# Editing a minibinder against a streptococcal ASCH domain

The surface covered by the binder was a mixed one: an exposed tryptophan, strands bearing small polar side chains, a proline-containing loop, and several lysines and arginines. It belongs to an ASCH domain-containing protein from Streptococcus, and a 92-residue minibinder lay across it using two helices and the loop between them.

Target sequence: MINQSNNIPLMSFWPQVYNKILDGEKLLEYRRVFPKNCKCAFMYISTPVKAISGIIYFDNILHLDNLIGQFDEQTETRINNYLDKYHYAGTIKAIQKINPITLEELRNGVPNFTVPQSYLYIDNYPALKDFIFKNLILDGDIITNNLEDILPDKLCK

Starting binder: MSEKFEKELMKIYGKVYKFLEKNVSLDGKGAYLMDQFDEILTPHFKKIAKENGGKGFSDEELVKLLDQAYELALKEFEEVVKKQKEKEAKEQ

Here is the predicted structure of the unmutated complex.
């Protein structure tokens, strides 16, 4: 599923968010700025994990502004509340665990590595890209989500 | 293993994350800022532990030392968050 020919981001996630994605509880990822045409991304998981621990796969990137007027009043209120902080929602098609590539390993193996504030494109950092793919080991089976009928029930919650 | 210590640490991280939600646009920055908080917290905890004998702590004692470190770290971390808020205000 991961494709080296795309401009793949490394995105940062909090451990509780990561666990909710693994459990299938969280089906939408909200951001103010979203990597353009993002189909997948490497997932850096913050303290206490401090490691690249997975690959997230997106099905669709929704513009929340464009959803105004399409749903009932309660849903529209939820969307408007989210628009204070977020403009995009990525629907999460799947997640693939990997053997963790730790922050310590990254700092030792990649010159000037810094944790992404939100995301970065690994193609802009050839040493990082090479290090990630050299050390990439999939851990178990990919976990896929059923995204049928999640809108509007799951939206902006 | 100190389950009690780990539980308290995770509670602290949860409190800091909720503080961040109220004060900055998270937009993935929550993970980055949590790593920065941890880098502030760890030296405070190590210093306080050393000042209190350095070893032989019960789980309850370690939790108290961690809570003391949290108070100092949060005060310092508030400046990091203030700078982030100022940056976001200029983007408006």

Every structure and effect described here came from prediction, and none from a binding experiment. Each mutant was made from, and compared with, the best design so far, called the parent.

## The second helix and the loop before it

The first mutant changed binder Asp35 to Asn. The aspartate had rested on target Ser46 and hydrogen-bonded to target Tyr44 and the Thr47 backbone. The mutant was predicted to bind worse. It could not be placed reliably on the target, perhaps because the amide was a poor fit for bonds arranged around a carboxylate.

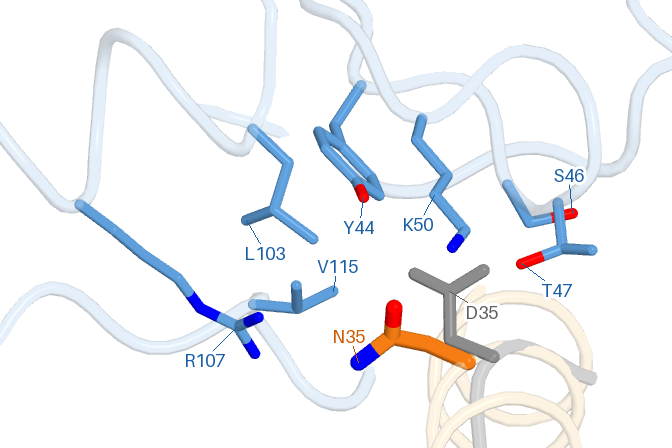
Binder Asp35 to Asn near target Tyr44, Ser46 and Thr47, with the old side chain gray, the new one orange and target residues blue. Each close-up shows one of several predicted models, with close polar atoms joined by dashes; the description keeps to bonds found in a majority of the models.

Binder Tyr32, which lay against the target loop of Val115, Pro116 and Gln117, was changed to Leu. This was computed to be highly unfavorable. Again the pose was uncertain, suggesting that a purely hydrocarbon side chain did not suit this partly polar loop.

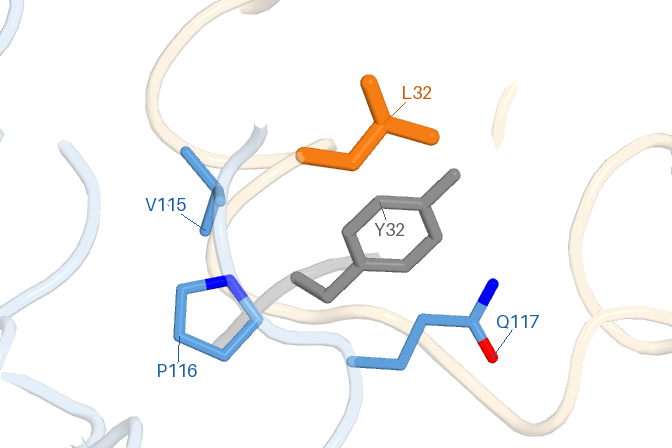
Binder Tyr32 to Leu, overlaid on the earlier pose, beside target Val115, Pro116 and Gln117.

Next came Leu26 to Asp, at a binder loop position with no consistent target contact. The mutant was predicted to bind better and became the parent. Asp26 only grazed target Arg31 and Ser118, but negative charge probably suited this basic neighborhood. Binder Asp27 also shifted from target Arg31 and Arg32 to Trp14 and a salt bridge with Lys85.

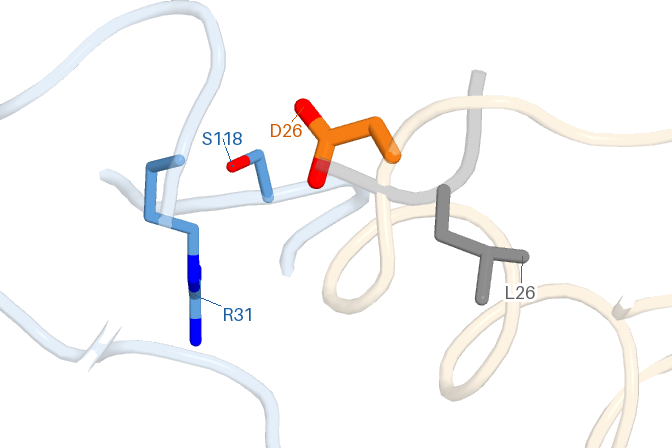
Binder Leu26 to Asp near target Arg31 and Ser118.

One mutant combined Tyr17 to Ala with Tyr32 to Lys. Binder Tyr17 had touched target Trp14 and Gln16, and Tyr32 the Val115 loop. Together they were computed to be very unfavorable. Ala17 kept only Trp14, while Lys32 touched target Gln117 and bonded to the Val115 backbone. Lost aromatic surface or added positive charge could have been responsible.

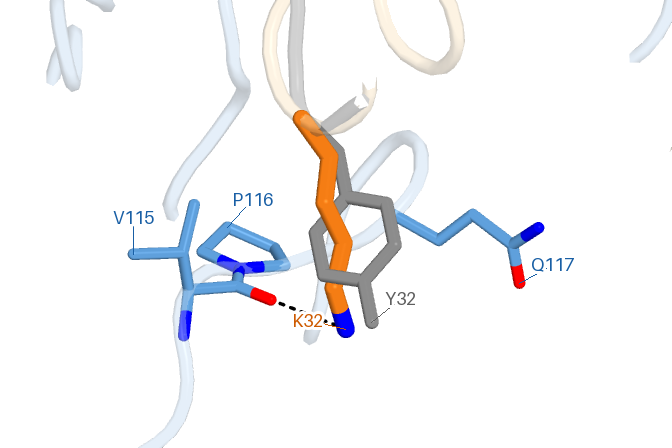
Binder Tyr32 to Lys beside target Val115, Pro116 and Gln117.

Binder Asp35, hydrogen-bonded to target Tyr44 and Thr47, was then changed to Leu. Predicted binding was about the same, and the parent stayed. Leucine instead nestled against target Lys50, Leu103 and Val115. Hydrophobic contact may have repaid the lost bonds, an option less available to asparagine.

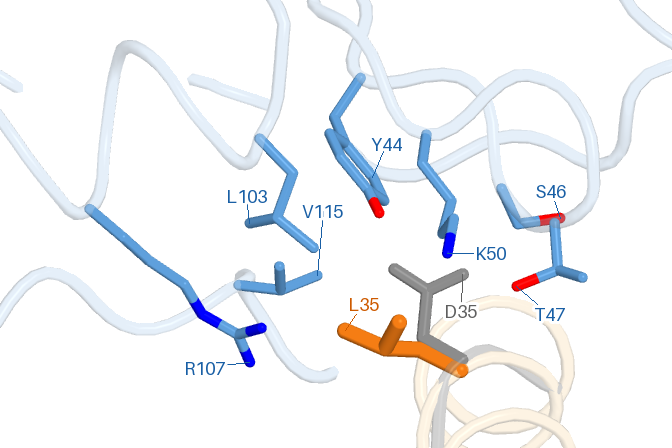
Binder Asp35 to Leu among target Tyr44, Thr47, Lys50, Leu103 and Val115.

Glu39 to Lys reversed the charge of a binder residue that had formed a salt bridge with target Arg107. The edit was computed to be unfavorable. It put two positive groups close together, so attraction had probably become repulsion.

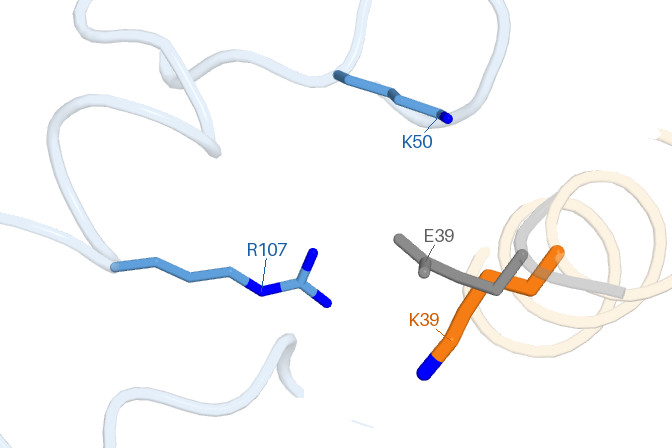
Binder Glu39 to Lys near target Lys50 and Arg107.

Binder Gly30, in faint contact with target Trp14, was changed to Met. Much worse binding was predicted. Methionine found no stable partner, and binder Leu20 and Asp27 both lost Trp14. The added bulk may have disturbed how the binder fitted around that ring.

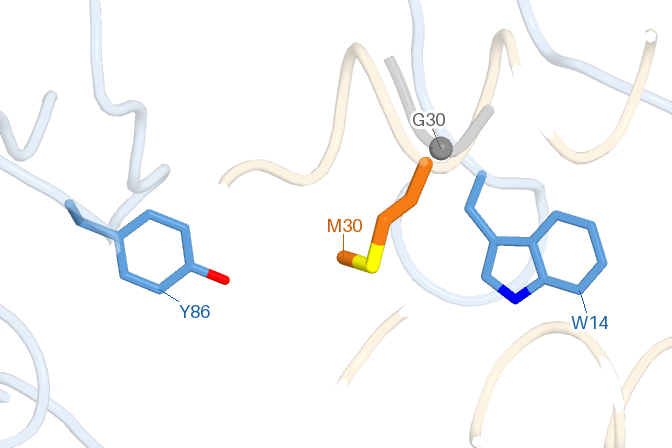
Binder Gly30 to Met near target Trp14 and Tyr86.

Another mutant changed binder Tyr32, still against target Val115, Pro116 and Gln117, to Glu. It was predicted to bind far better and became the parent. Glutamate touched the same three residues, and binder Gln84 gained a hydrogen bond to target Gln117. These contacts hardly explained so large a change. Given the leucine and lysine mutants, an acidic tip may have suited this positively charged face.

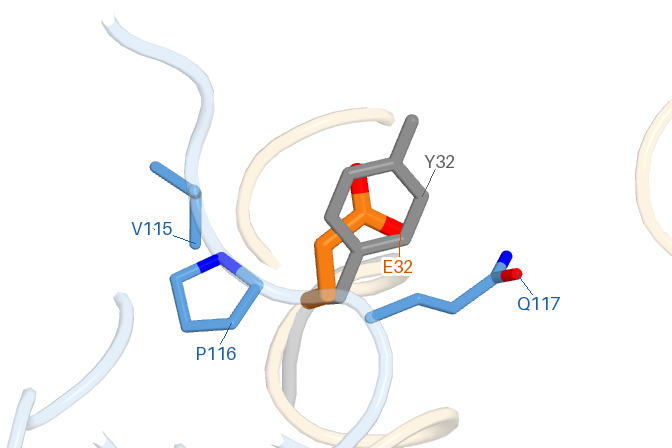
Binder Tyr32 to Glu beside target Val115, Pro116 and Gln117.

## Around the target's tryptophan and its neighbors

Glu21 to Gln was paired with Met34 to Leu. Binder Glu21 had made a backbone hydrogen bond to target Lys85, and Met34 had touched target Trp14 and Thr47. The pair was computed to be unfavorable. Both new residues kept those contacts, leaving no visible explanation and no way to tell which edit mattered.

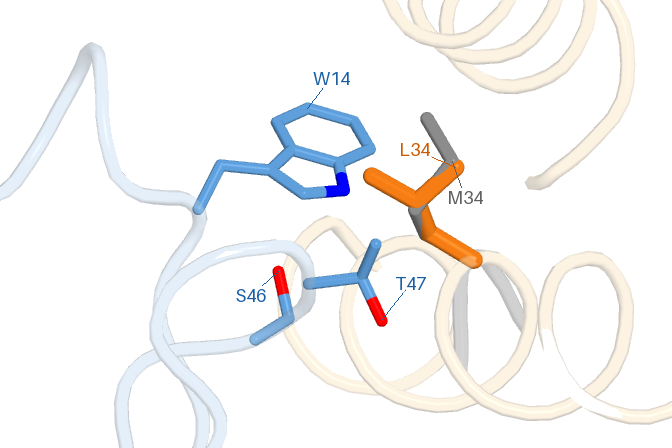
Binder Met34 to Leu near target Trp14, Ser46 and Thr47.

Ser25 to Pro and Asp27 to Glu also came together. Binder Ser25 had touched target Arg32, while Asp27 engaged target Trp14, Lys85 and Tyr86. This mutant was predicted to bind better, and both edits entered the parent.

Pro25 rested on target Lys85. Glu27 reached target Phe13, Trp14 and Val17, bonded to the Trp14 backbone and formed a salt bridge with Arg31, despite lying near target Glu29. Binder Tyr17 gained hydrogen bonds to target Ser46 and the Thr47 backbone. Longer reach and a stiffer loop could both have contributed.

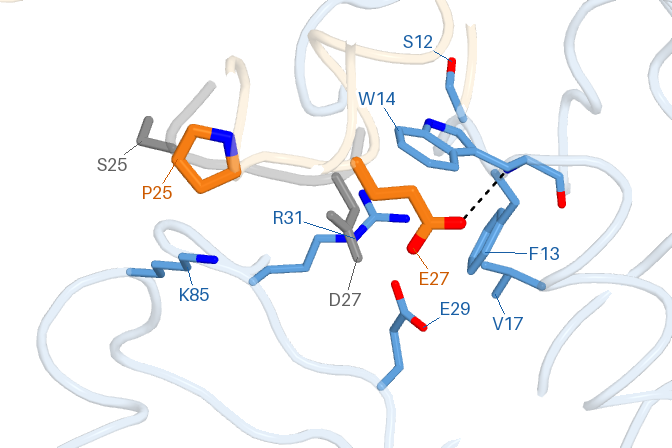
Binder Asp27 to Glu and Ser25 to Pro, with target Phe13, Trp14, Val17, Glu29, Arg31 and Lys85.

The next mutant carried Leu20 to Tyr and Asp26 to Leu. Binder Leu20 had leaned on target Trp14, and Asp26 had brushed target Arg31, Arg32, Gln117 and Ser118. The combination was computed to be strongly unfavorable. No dependable pose emerged. Restoring Leu26 undid an earlier gain, though tyrosine might also have crowded the tryptophan.

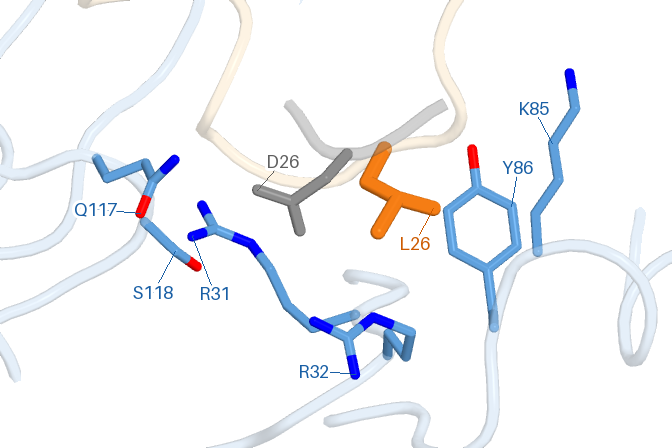
Binder Asp26 to Leu near target Arg31, Arg32, Gln117 and Ser118.

Glu21 to Lys was tried with Asp35 to Phe. Binder Glu21 now touched target Trp14, and Asp35 held its bonds to target Tyr44 and Thr47. The mutant was predicted to bind much worse. Its placement was unreliable. A rigid ring may not have fitted where leucine had, or the charge reversal may have been costly.

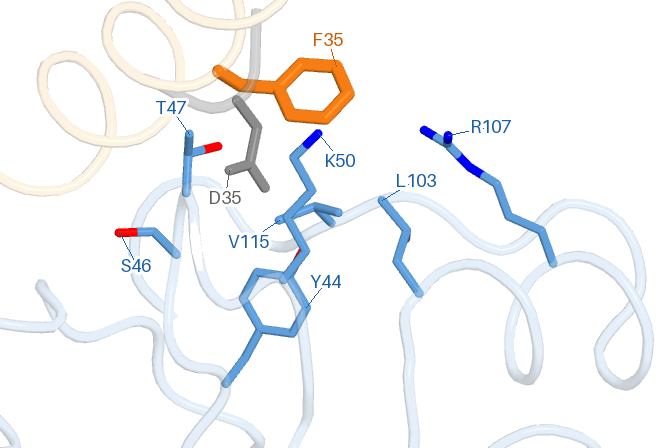
Binder Asp35 to Phe near target Tyr44, Ser46, Thr47 and Lys50.

## The start and middle of the second helix

Ala31 to Gly removed the binder methyl group that sat on target Ser12. The computed effect was unfavorable. Glycine only skimmed target Trp14 and Ser46, and binder Glu32 lost target Val115. The methyl probably filled a small space while steadying the helix.

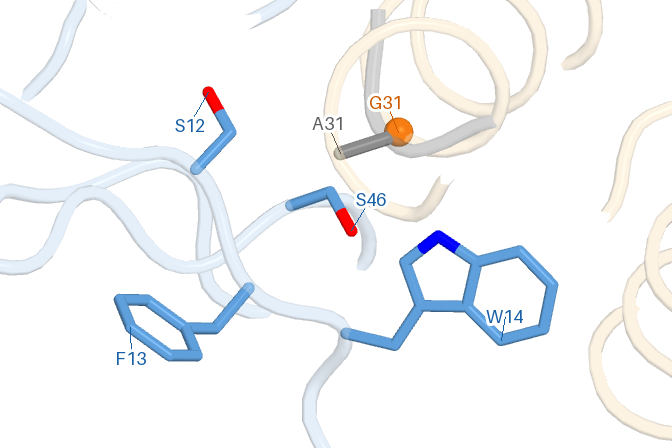
Binder Ala31 to Gly near target Ser12, Phe13, Trp14 and Ser46.

Binder Gly28, which had lightly touched target Ser12, Arg31 and Pro116 through Ser118, was changed to Tyr. This mutant was predicted to bind far worse. The ring met target Gln117, but backbone hydrogen bonds from binder Glu27 to target Trp14 and binder Lys29 to target Gln117 disappeared. Glycine had likely allowed the close approach those bonds required.

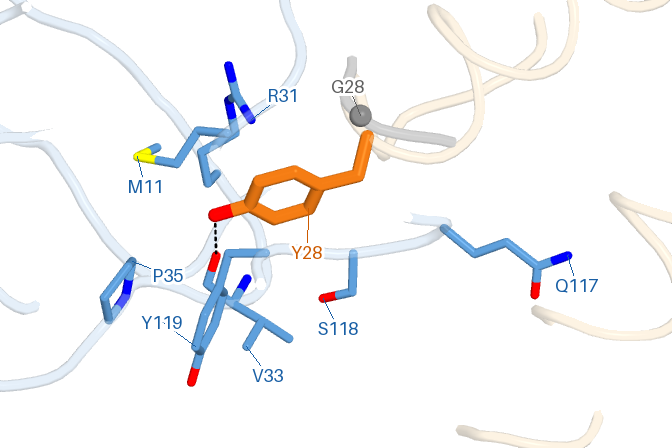
Binder Gly28 to Tyr near target Arg31, Gln117 and Ser118.

Met34 to Lys altered a binder side chain resting on target Thr47. It was computed to be very unfavorable. Lysine touched target Trp14 and bonded to the Thr47 backbone, while binder Tyr17 lost its bonds to that backbone and to target Ser46. The lysine may have displaced the tyrosine, trading two bonds for one.

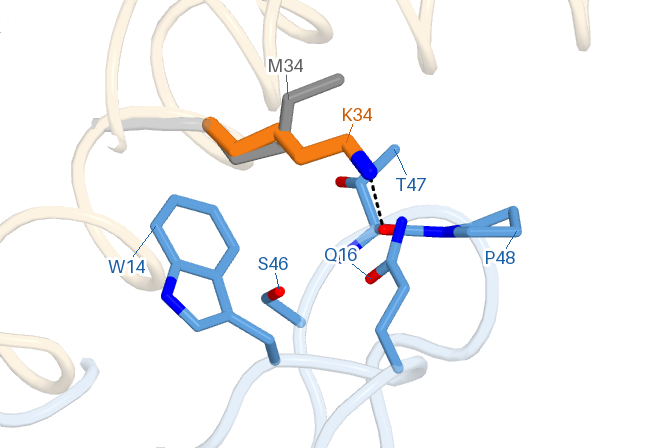
Binder Met34 to Lys near target Trp14, Ser46 and Thr47.

Binder Glu27, bonded to target Trp14 and paired with target Arg31, was changed to Gln. The edit was computed to be roughly neutral and was not kept. Glutamine preserved the packing and the Trp14 bonds, lost the salt bridge, and hydrogen-bonded to target Glu29. Relief of repulsion there may have offset the lost attraction.

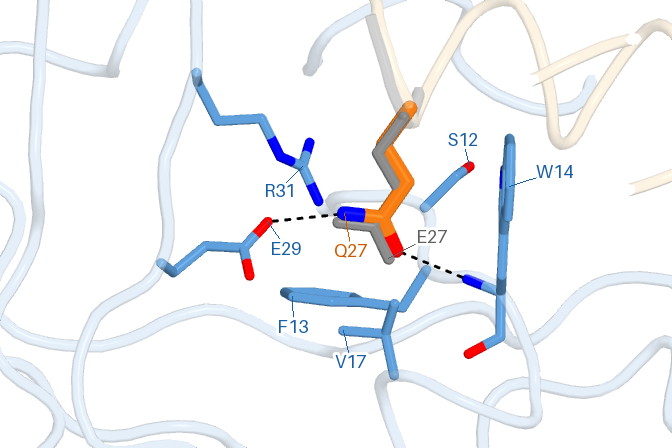
Binder Glu27 to Gln among target Phe13, Trp14, Val17, Glu29 and Arg31.

The same binder residue, with its reach to target Phe13 and Val17, was also edited from Glu27 to Val. Predicted binding was far worse. Valine touched only target Trp14 and Arg31, without hydrogen bonds, and binder Tyr17 lost its bonds too. Length and a polar tip therefore seemed more important here than charge.

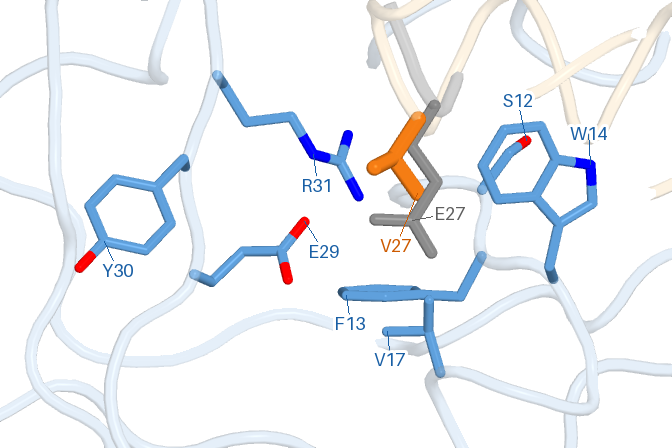
Binder Glu27 to Val near target Phe13, Trp14, Val17 and Arg31.

## The whole interface

The best design carried Ser25 to Pro, Leu26 to Asp, Asp27 to Glu and Tyr32 to Glu. It was predicted to bind far better than the start, with a confidently modelled interface.

Final binder: MSEKFEKELMKIYGKVYKFLEKNVPDEGKGAELMDQFDEILTPHFKKIAKENGGKGFSDEELVKLLDQAYELALKEFEEVVKKQKEKEAKEQ

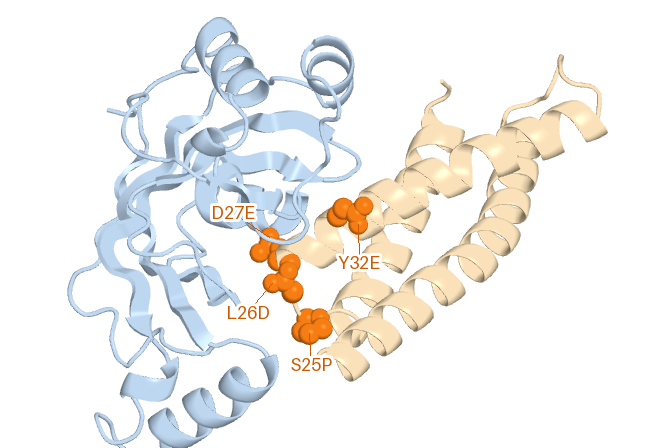
The final complex, with the target pale blue, the binder pale orange and side chains that differ from the start as orange spheres.

Overall, the predictions favored acidic binder residues on this basic face: Asp26 near target Arg31, Glu32 on the Val115 loop and Glu39 opposite Arg107. Binder position 27 called for a long polar side chain, Glu or Gln, reaching the target's Trp14 backbone. Position 35 accepted either hydrogen-bonding Asp or hydrophobic Leu, but not Asn.

Binder Tyr17, Leu20 and Met34 covered target Trp14 and Thr47 between them, although the first two were never edited alone. The predictions also favored keeping the closest approach small, with Gly28, Gly30 and Ala31. They weighed against bulk at either glycine, lysine at 34 or 39, valine at 27 and leucine at 32.